A leucine on the last helix of the target, an HPt domain-containing protein from a Rhodospirillaceae bacterium, offers a hydrophobic foothold in a site otherwise rich in charged side chains. The binder is a nanobody, numbered sequentially along its chain.

Target sequence: MAEKGQENGAYQLITPPNLLKAKVGKGGMGRIDPDLIKHAETVVDSLGNEFAETVSREILHVMELAMDLETDPAKAADIMKNIRRVAHDLRGQGATYGYDLISDVAECLFQYTDRLSSAAELNPEVLRAHADAMRAIIKNDVKGDGGVVGIDLVASLDALVLRMTG

Starting nanobody: QVQLVESGGGLVQAGGSLRLSCTASGRTDSIYYMAWFRQAPGKEREFLATVRWKNGGAYYMDSVKGRFTISRDKGKNTVYLQMDSLKPEDTAVYYCTAILPDDPSGDYWGQGTQVTVSS

Computed backbone of the complex, before any changes:
């Protein structure tokens, strides 16, 4: 197991039954593998683990914002403001914690919002694509620029944004 | 604030190759990525490929993947499109574009270069 980089270990250790999961029921937004995951290996503490948990929460938040946009398009302006805040924060934090690809995805998402003429043009599929990219980066613990695969992943988001705003 | 000039187009036989160039001038220090599009007569403009300026990461649409290669030379402020195994369907005007996040003027586009692929 290469998870030796997980210093201090296993916050997913024996995650007690999560009352929020009982409250939320089924659904991508509230369900966490209870028993999850993952993290709990043995040794828990690293700043990278904490950042990965932060990114995971923001992924769920972006997915929720995308669903809210589909349900109530009138919220588009507020949703855009929240997306810009998430992107801004992750861009800065990703670089700090050695996840340059997260910073690149976050920058791409931020630039997407700058390219729109109005919040009404915000597209939930574009939001989901960025969240999915971040999920892939975190799930595979891709640090740095991710090599050719990671660099090309970010370029695919550039292309998506260009197609959707060009 | 940024001007783009495409070159390298021309007439070529099917199966042949061409290399397009697009040179940026003006305020080029913040180019974020560059891309190639094309437009065939009577058709909508089609996105082809993009390259991220800082690290060379590239993405291709399926219609050109494996045949076209995008690349850049930061020292010359130039993006290239190497087009191999050309088909008559590739006949179009080819445009480059540059995206600069710091520029509220939007995207910059070249005037285009004609590529004609004969049977």
């Amino acid at each position: 197991m290469a998870e030796k980089g997980q210093e201090n270990g296993a916050y997913q250790l024996i995650t007690p039954p999560n009352l929020l999961k009982a409250k939320v029921g089924k659904g991508g937004m509230g369900r966490i593998d209870p028993d999850l995951i993952k993290h709990a290996e043995t040794v828990v503490d690293s700043l990278g683990n904490e950042f990965a948990e932060t990114v995971s929460r923001e992924i769920l938040h972006v997915m929720e914002l995308a669903m809210d946009l589909e349900t109530d398009p009138a919220k588009a302006a507020d949703i855009m403001k929240n997306i810009r805040r998430v992107a801004h924060d992750l861009r800065g934090q990703g670089a700090t914690y050695g996840y340059d690809l997260i910073s690149d995805v976050a920058e791409c998402l931020f630039q997407y919002t700058d390219r729109l003429s109005s919040a009404a043009e915000l597209n939930p599929e574009v939001l989901r694509a960025h969240a999915d990219a971040m999920r892939a980066i975190i799930k595979n613990d891709v640090k740095g620029d991710g090599g050719v695969v990671g660099i090309d992943l970010v370029a695919s988001l550039d292309a998506l944004v260009l197609r959707m705003t060009g | 604030q940024v001007q783009l000039v495409e070159s390298g187009g021309g007439l070529v036989q099917a199966g042949g190759s061409l290399r397009l160039s697009c040179t940026a001038s003006g305020r080029t220090d913040s180019i974020y990525y560059m891309a190639w599009f094309r437009q065939a007569p009577g058709k909508e403009r089609e996105f082809l490929a993009t390259v991220r300026w800082k690290n060379g990461g590239a993405y291709y649409m399926d219609s050109v993947k494996g045949r076209f290669t995008i690349s850049r030379d930061k020292g010359k402020n130039t993006v290239y499109l190497q087009m191999d195994s050309l088909k008559p369907e590739d006949t179009a005007v080819y445009y480059c574009t540059a995206i600069l996040p710091d520029d509220p003027s939007g995207d910059y586009w070249g005037q285009g270069t004609q590529v004609t692929v004969s049977s």

All structures and effects here are computed, with each outcome drawn from comparing predicted interfaces and none measured.

That leucine is Leu162, and at the start the binder's Tyr33, Phe37, Phe47 and Ile99 gather around it. The binder's CDR2 follows the same helix from Ile151 to Ala159 and also reaches the target's Asp104, while CDR1 and CDR3 meet the target's Glu107, Gln111 and Arg115. Each trial makes an edit to the template, meaning the best design so far.

## Trial 1: Y33F

In a word, the prediction for Y33F is neutral, so the template stays. In CDR1, phenylalanine lies against the target's Asp158 and Leu162 just as tyrosine does, suggesting that the hydroxyl adds little. The binder's Tyr32 gains a hydrogen bond to the target's Cys108 backbone, without net benefit.

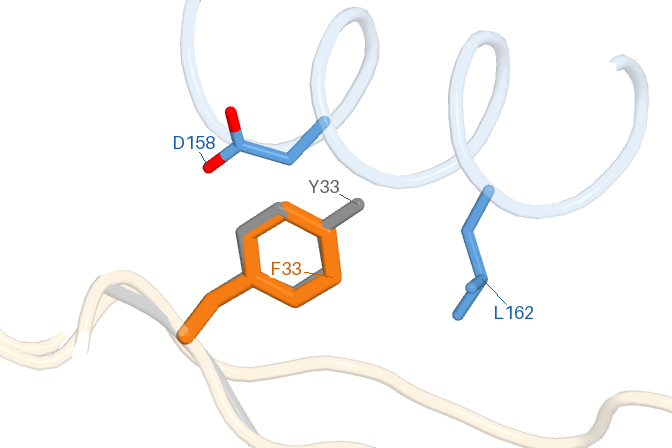
Y33F by the target's Asp158 and Leu162, with the old binder overlaid on the new pose: old side chain gray, new orange, target residues blue. Throughout, dashed lines are the polar contacts of just the one model drawn; some don't hold up in repeat predictions, and the text doesn't count them.

## Trial 2: R52F

The computed consequence of R52F for complex formation is a loss. Arg52 in CDR2 forms salt bridges with the target's Asp104 and Asp158 and rests against Val154. The variant cannot be placed reliably, plausibly because an uncharged ring leaves those carboxylates without their partner.

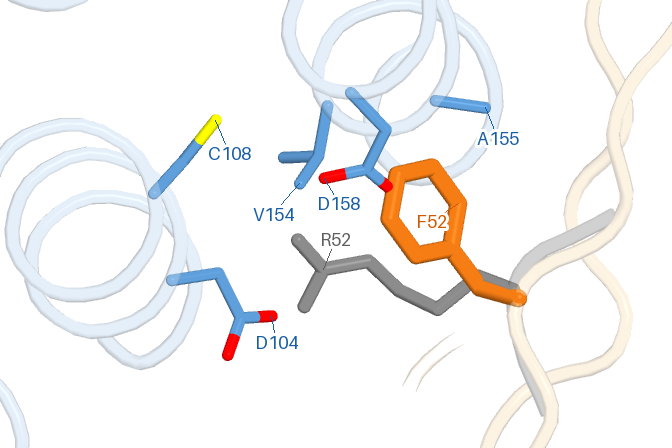
R52F overlaid on the earlier pose, near the target's Asp104, Val154 and Asp158.

## Trial 3: T50Y

Predicted binding deteriorates after T50Y. The small Thr50 of CDR2 sits against the target's Ala159, whereas the tyrosine variant has no trustworthy pose. With the helix so close, there is probably too little room for a ring.

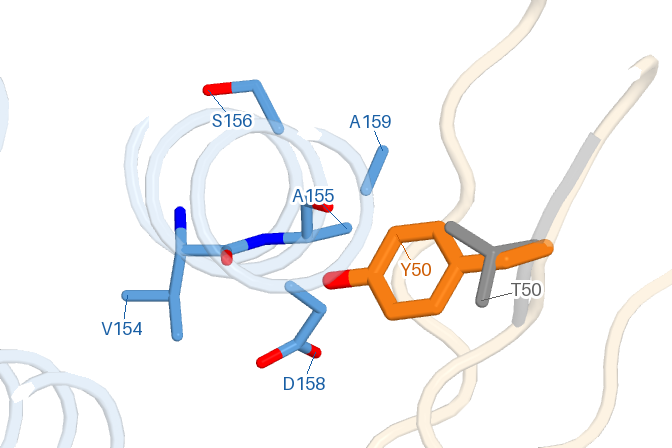
T50Y superimposed on the earlier pose, by the target's Ala155, Asp158 and Ala159.

## Trial 4: Y33W

The Y33W variant is expected to bind better than the template, and replaces it. Tryptophan keeps tyrosine's contacts with the target's Asp158 and Leu162, extends to Gln111 and Val161, and hydrogen-bonds to Asp158. The binder's Thr50 also reaches Leu162. The broader ring and its NH donor seem to suit this partly polar, partly hydrophobic patch.

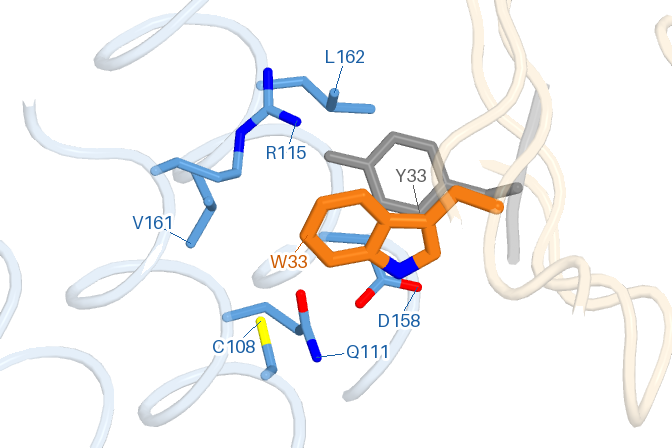
Y33W among the target's Gln111, Asp158, Val161 and Leu162.

## Trial 5: W33P

The one-word forecast for W33P is better, and the Pro33 design becomes the template. Proline retains only the contact with the target's Asp158, without the hydrogen bond. Elsewhere, the binder's Phe37 picks up Leu162 and Ile99 picks up Arg115, while Tyr32 loses Gln111 and Thr50 loses Leu162.

These contacts do not readily explain the gain. Proline may stiffen CDR1 or let its neighbours settle differently.

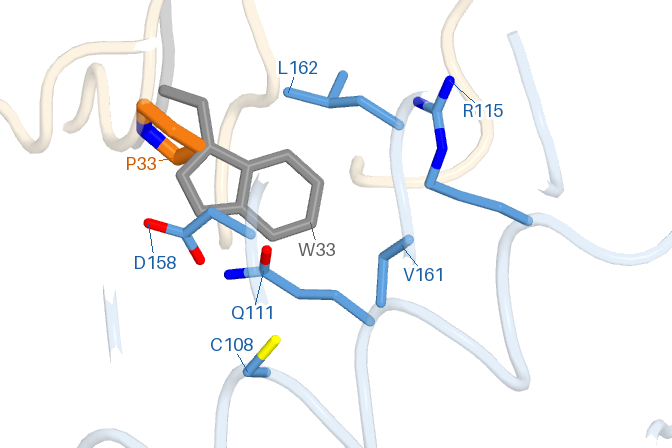
W33P with the target's Gln111, Arg115, Asp158 and Leu162.

## Trial 6: T50R

For complex formation, T50R brings a large predicted loss. Threonine's contact with the target's Ala159 gives way to an uncertain binding arrangement. Arginine and tyrosine differ in chemistry but are both large, so crowding is the likeliest shared problem.

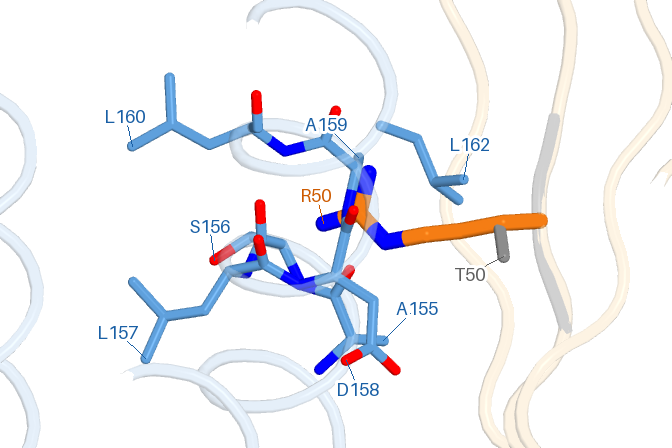
T50R laid over the earlier pose, beside the target's Asp158, Ala159 and Leu162.

## Trial 7: N55Y

Modelled binding falls sharply after N55Y. At this CDR2 position, tyrosine touches the target's Ile151, as asparagine does. However, the neighbouring Lys54 loses its salt bridge to the target's Asp104, and a new contact between the binder's Pro101 and Glu107 apparently cannot compensate.

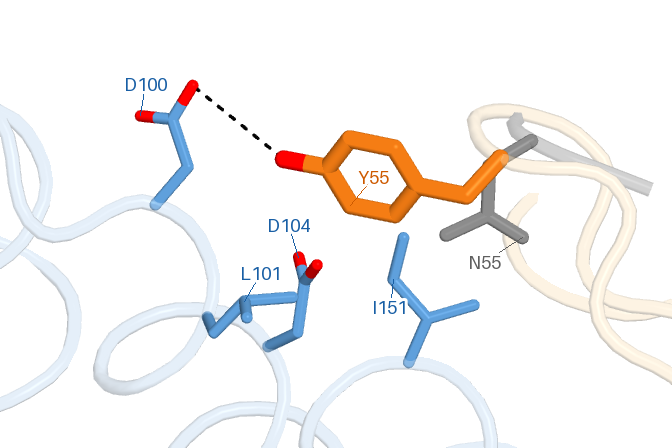
N55Y near the target's Asp104 and Ile151.

## Trial 8: G57V

The G57V variant is predicted to be a far worse binder than the template. Gly57 in CDR2 only grazes the target's Ile151 and Ala155, and with valine no dependable pose emerges. Glycine permits close approach and unusual backbone angles, either of which a branched side chain could spoil.

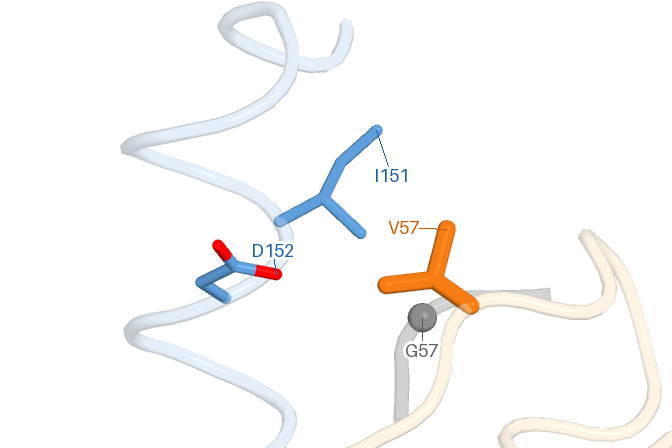
G57V beside the target's Ile151 and Asp152.

## Trial 9: T97P

Summed up briefly, T97P is computed to be much worse. Thr97, at the base of CDR3, brushes the target's Leu162, while proline makes no consistent contact. The binder's Phe37 also loses Leu162, and Ile99 loses Arg115. Proline lacks a backbone NH and may distort the strand supporting the loop.

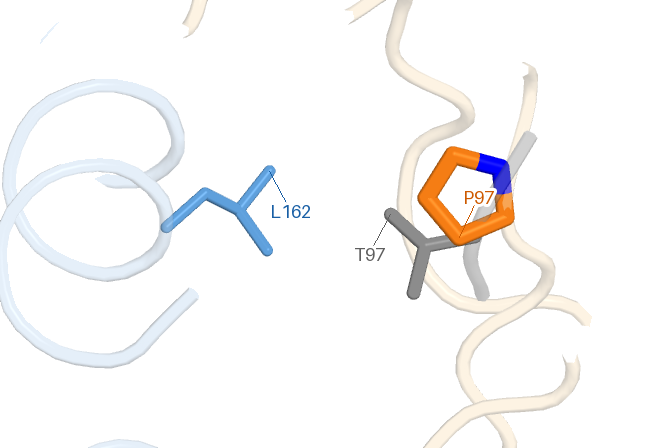
T97P and the target's Leu162.

## Trial 10: Y32F

Y32F makes essentially no difference to predicted complex formation, and is not carried forward. Either ring at this CDR1 position leans on the target's Glu107, so the hydroxyl looks dispensable in this template.

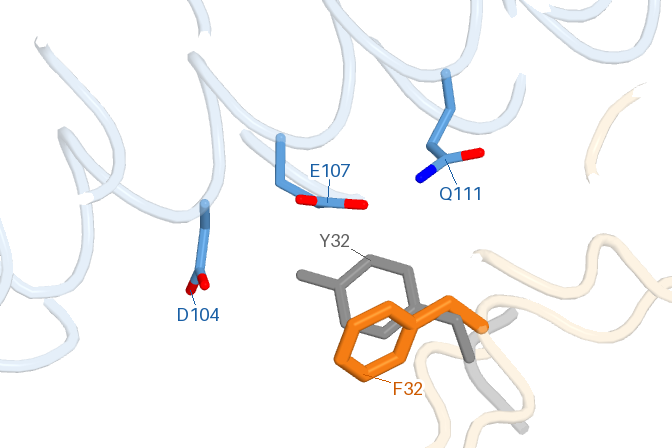
Y32F with the target's Asp104, Glu107 and Gln111.

## Trial 11: Y59H

Binding is expected to weaken after Y59H. Tyr59 in CDR2 covers the target's Ala155, Ser156 and Ala159, and histidine reaches the same residues. The contacts alone do not explain the loss, though a smaller, more polar ring may cover this flat patch less well.

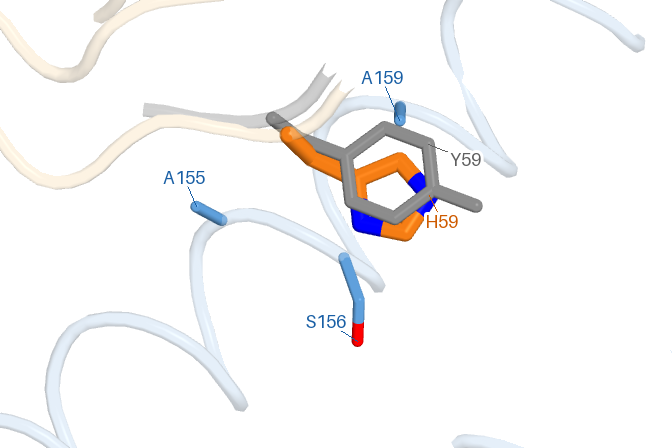
Y59H against the target's Ala155, Ser156 and Ala159.

## Trial 12: R52Y

The R52Y variant comes out as a far poorer predicted binder than the template. Here Arg52 lies along the target's Val154 and forms a salt bridge with Asp158, while the tyrosine variant's placement is unresolved. Both aromatic replacements fare badly, pointing to a need for arginine's charge and flexible reach.

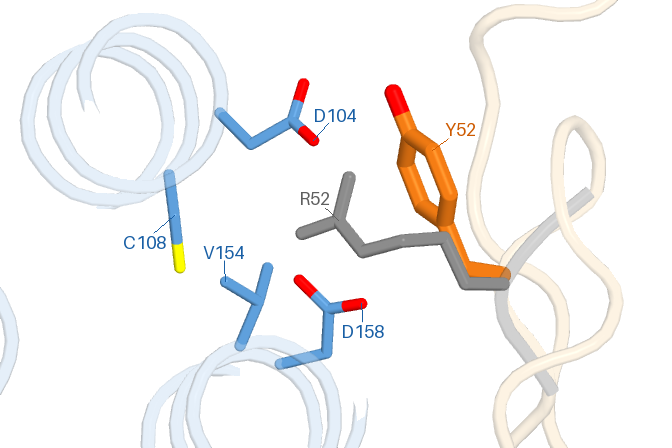
R52Y overlaid on the earlier pose, with the target's Asp104, Val154 and Asp158.

## Trial 13: K54N

The short verdict on K54N is much worse, by prediction. Lys54 in CDR2 forms a salt bridge with the target's Asp104, which the shorter, neutral asparagine hardly reaches. Losing that charge pair is the likely cost.

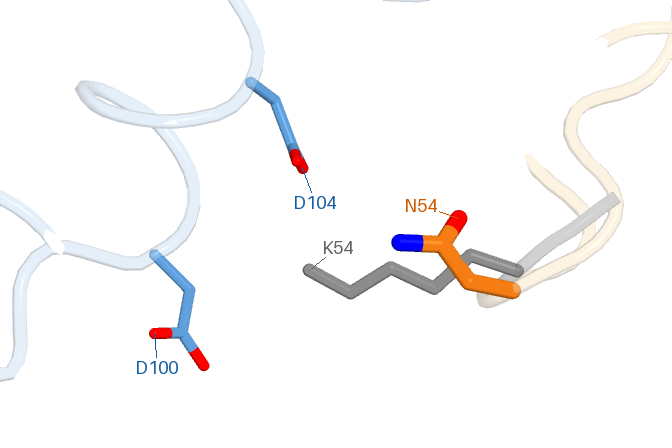
K54N near the target's Asp100 and Asp104.

## Trial 14: Y59L

The modelled consequence of Y59L is a heavy loss in complex formation. Tyrosine's coverage of the target's Ala155, Ser156 and Ala159 is replaced by no credible pose. Together with the histidine result, this suggests that the patch prefers a broad, flat ring and that hydrophobicity alone is insufficient.

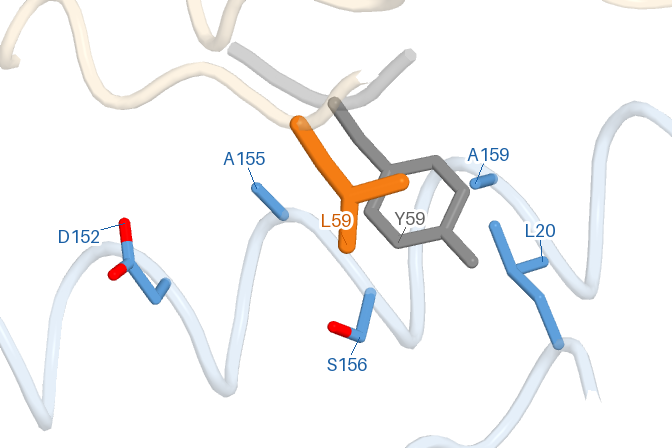
Y59L by the target's Ala155, Ser156 and Ala159.

## Trial 15: I99S

Computed binding declines after I99S. Ile99 in CDR3 nestles against the target's Arg115 and Leu162, but serine merely skims them, and the binder's Phe37 loses Leu162 too. A small polar side chain probably leaves a gap in this hydrophobic cluster.

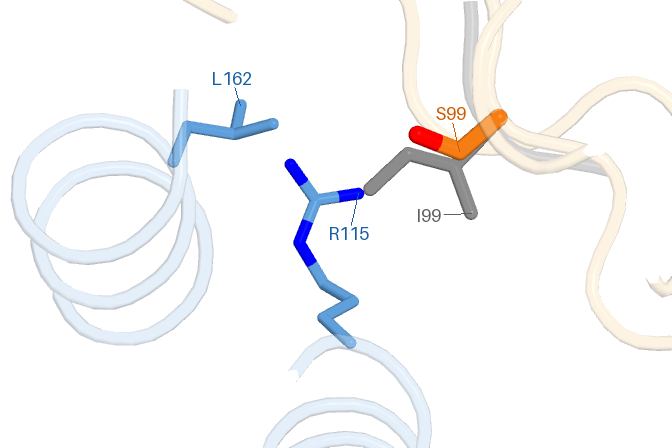
I99S with the target's Arg115 and Leu162, the old binder overlaid on the new pose.

## Trial 16: N55L

The N55L variant is expected to bind far less well than the template. Leucine gives up asparagine's contact with the target's Ile151 and makes only glancing contact with Leu101 and Asp104. As with tyrosine, the binder's Lys54 loses its salt bridge to Asp104, so asparagine may help shape the turn that presents the lysine.

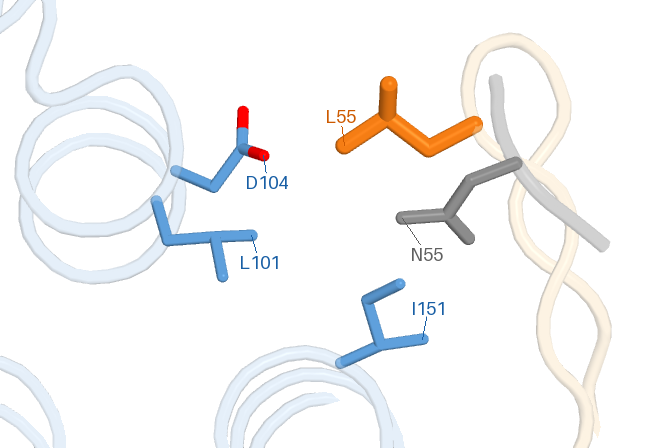
N55L among the target's Leu101, Asp104 and Ile151.

## Trial 17: A35Y

Put simply, the forecast for A35Y is far worse. Ala35, at the end of CDR1, scarcely meets the target's Leu162, whereas tyrosine presses against it and hydrogen-bonds to the Asp158 backbone. But the pose shifts. The binder's Ala58 gains a backbone hydrogen bond to Asp152, while Arg45 loses its hydrogen bond to the Gly166 backbone, Phe47 loses Arg163 and Thr50 loses Ala159. The ring seems to win local contacts by displacing the wider interface.

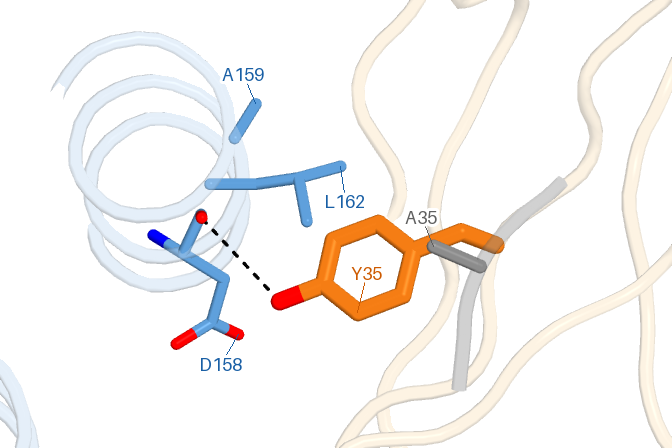
A35Y beside the target's Asp158, Ala159 and Leu162.

## Trial 18: P101K

For complex formation, P101K yields a predicted gain, and the edit is kept. Pro101 in CDR3 only lightly meets the target's Glu107 and Gln111. Lysine lies against Glu107 and makes a backbone hydrogen bond to Gln111. The binder's Tyr32 regains Gln111 and hydrogen-bonds to the Cys108 backbone, and Thr50 returns to Leu162. No salt bridge to Glu107 appears, so a freer backbone may matter as much as the charge.

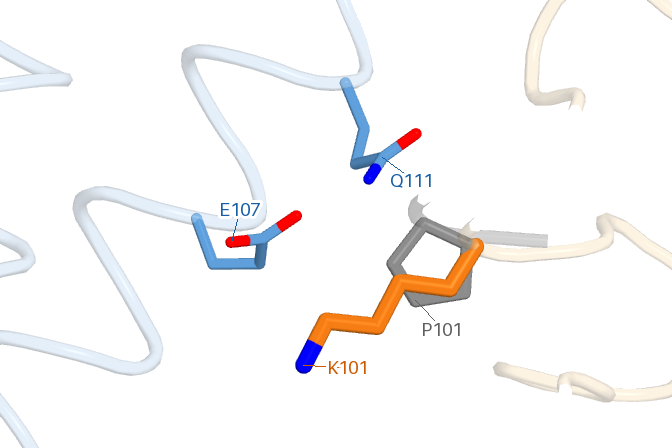
P101K with the target's Glu107 and Gln111.

## What this target wants

The best design carries Y33P/P101K. It is predicted to bind far better than the start, with moderate confidence in its interface.

Final nanobody: QVQLVESGGGLVQAGGSLRLSCTASGRTDSIYPMAWFRQAPGKEREFLATVRWKNGGAYYMDSVKGRFTISRDKGKNTVYLQMDSLKPEDTAVYYCTAILKDDPSGDYWGQGTQVTVSS

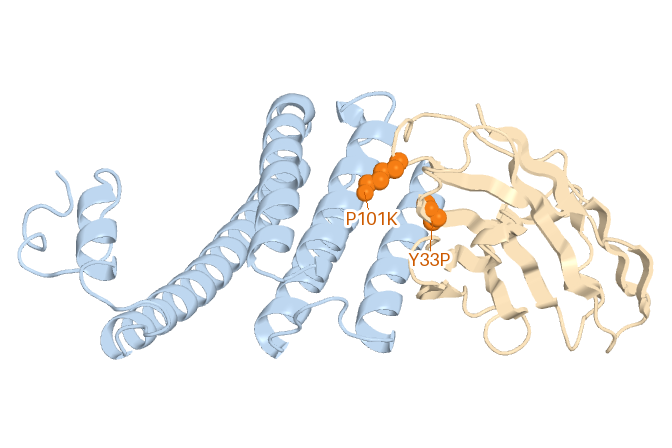
The final complex, with the target pale blue, the binder pale orange and the changed side chains as orange spheres.

The predictions favor a hydrophobic cluster around the target's Leu162, supplied by the binder's Phe37, Phe47 and Ile99. Along the same helix, they favor a broad ring at binder position 59 over Ala155, Ser156 and Ala159, with small residues at binder positions 35, 50 and 57.

Facing the target's Asp104 and Asp158, they favor positive charge, with the binder's Arg52 bridging both in the final model. Lys54 and Asn55 also look worth keeping, although the lysine's salt bridge is not evident in that model. Toward the target's Glu107 and Gln111, the preference is for lysine at binder position 101, alongside a ring at 32. Position 33 does best with proline, with tryptophan next.

The edits to avoid, according to these predictions, are those that add bulk where the helix lies close, remove charge from CDR2, enlarge Asn55, shrink Tyr59 or Ile99, or put proline at the base of CDR3.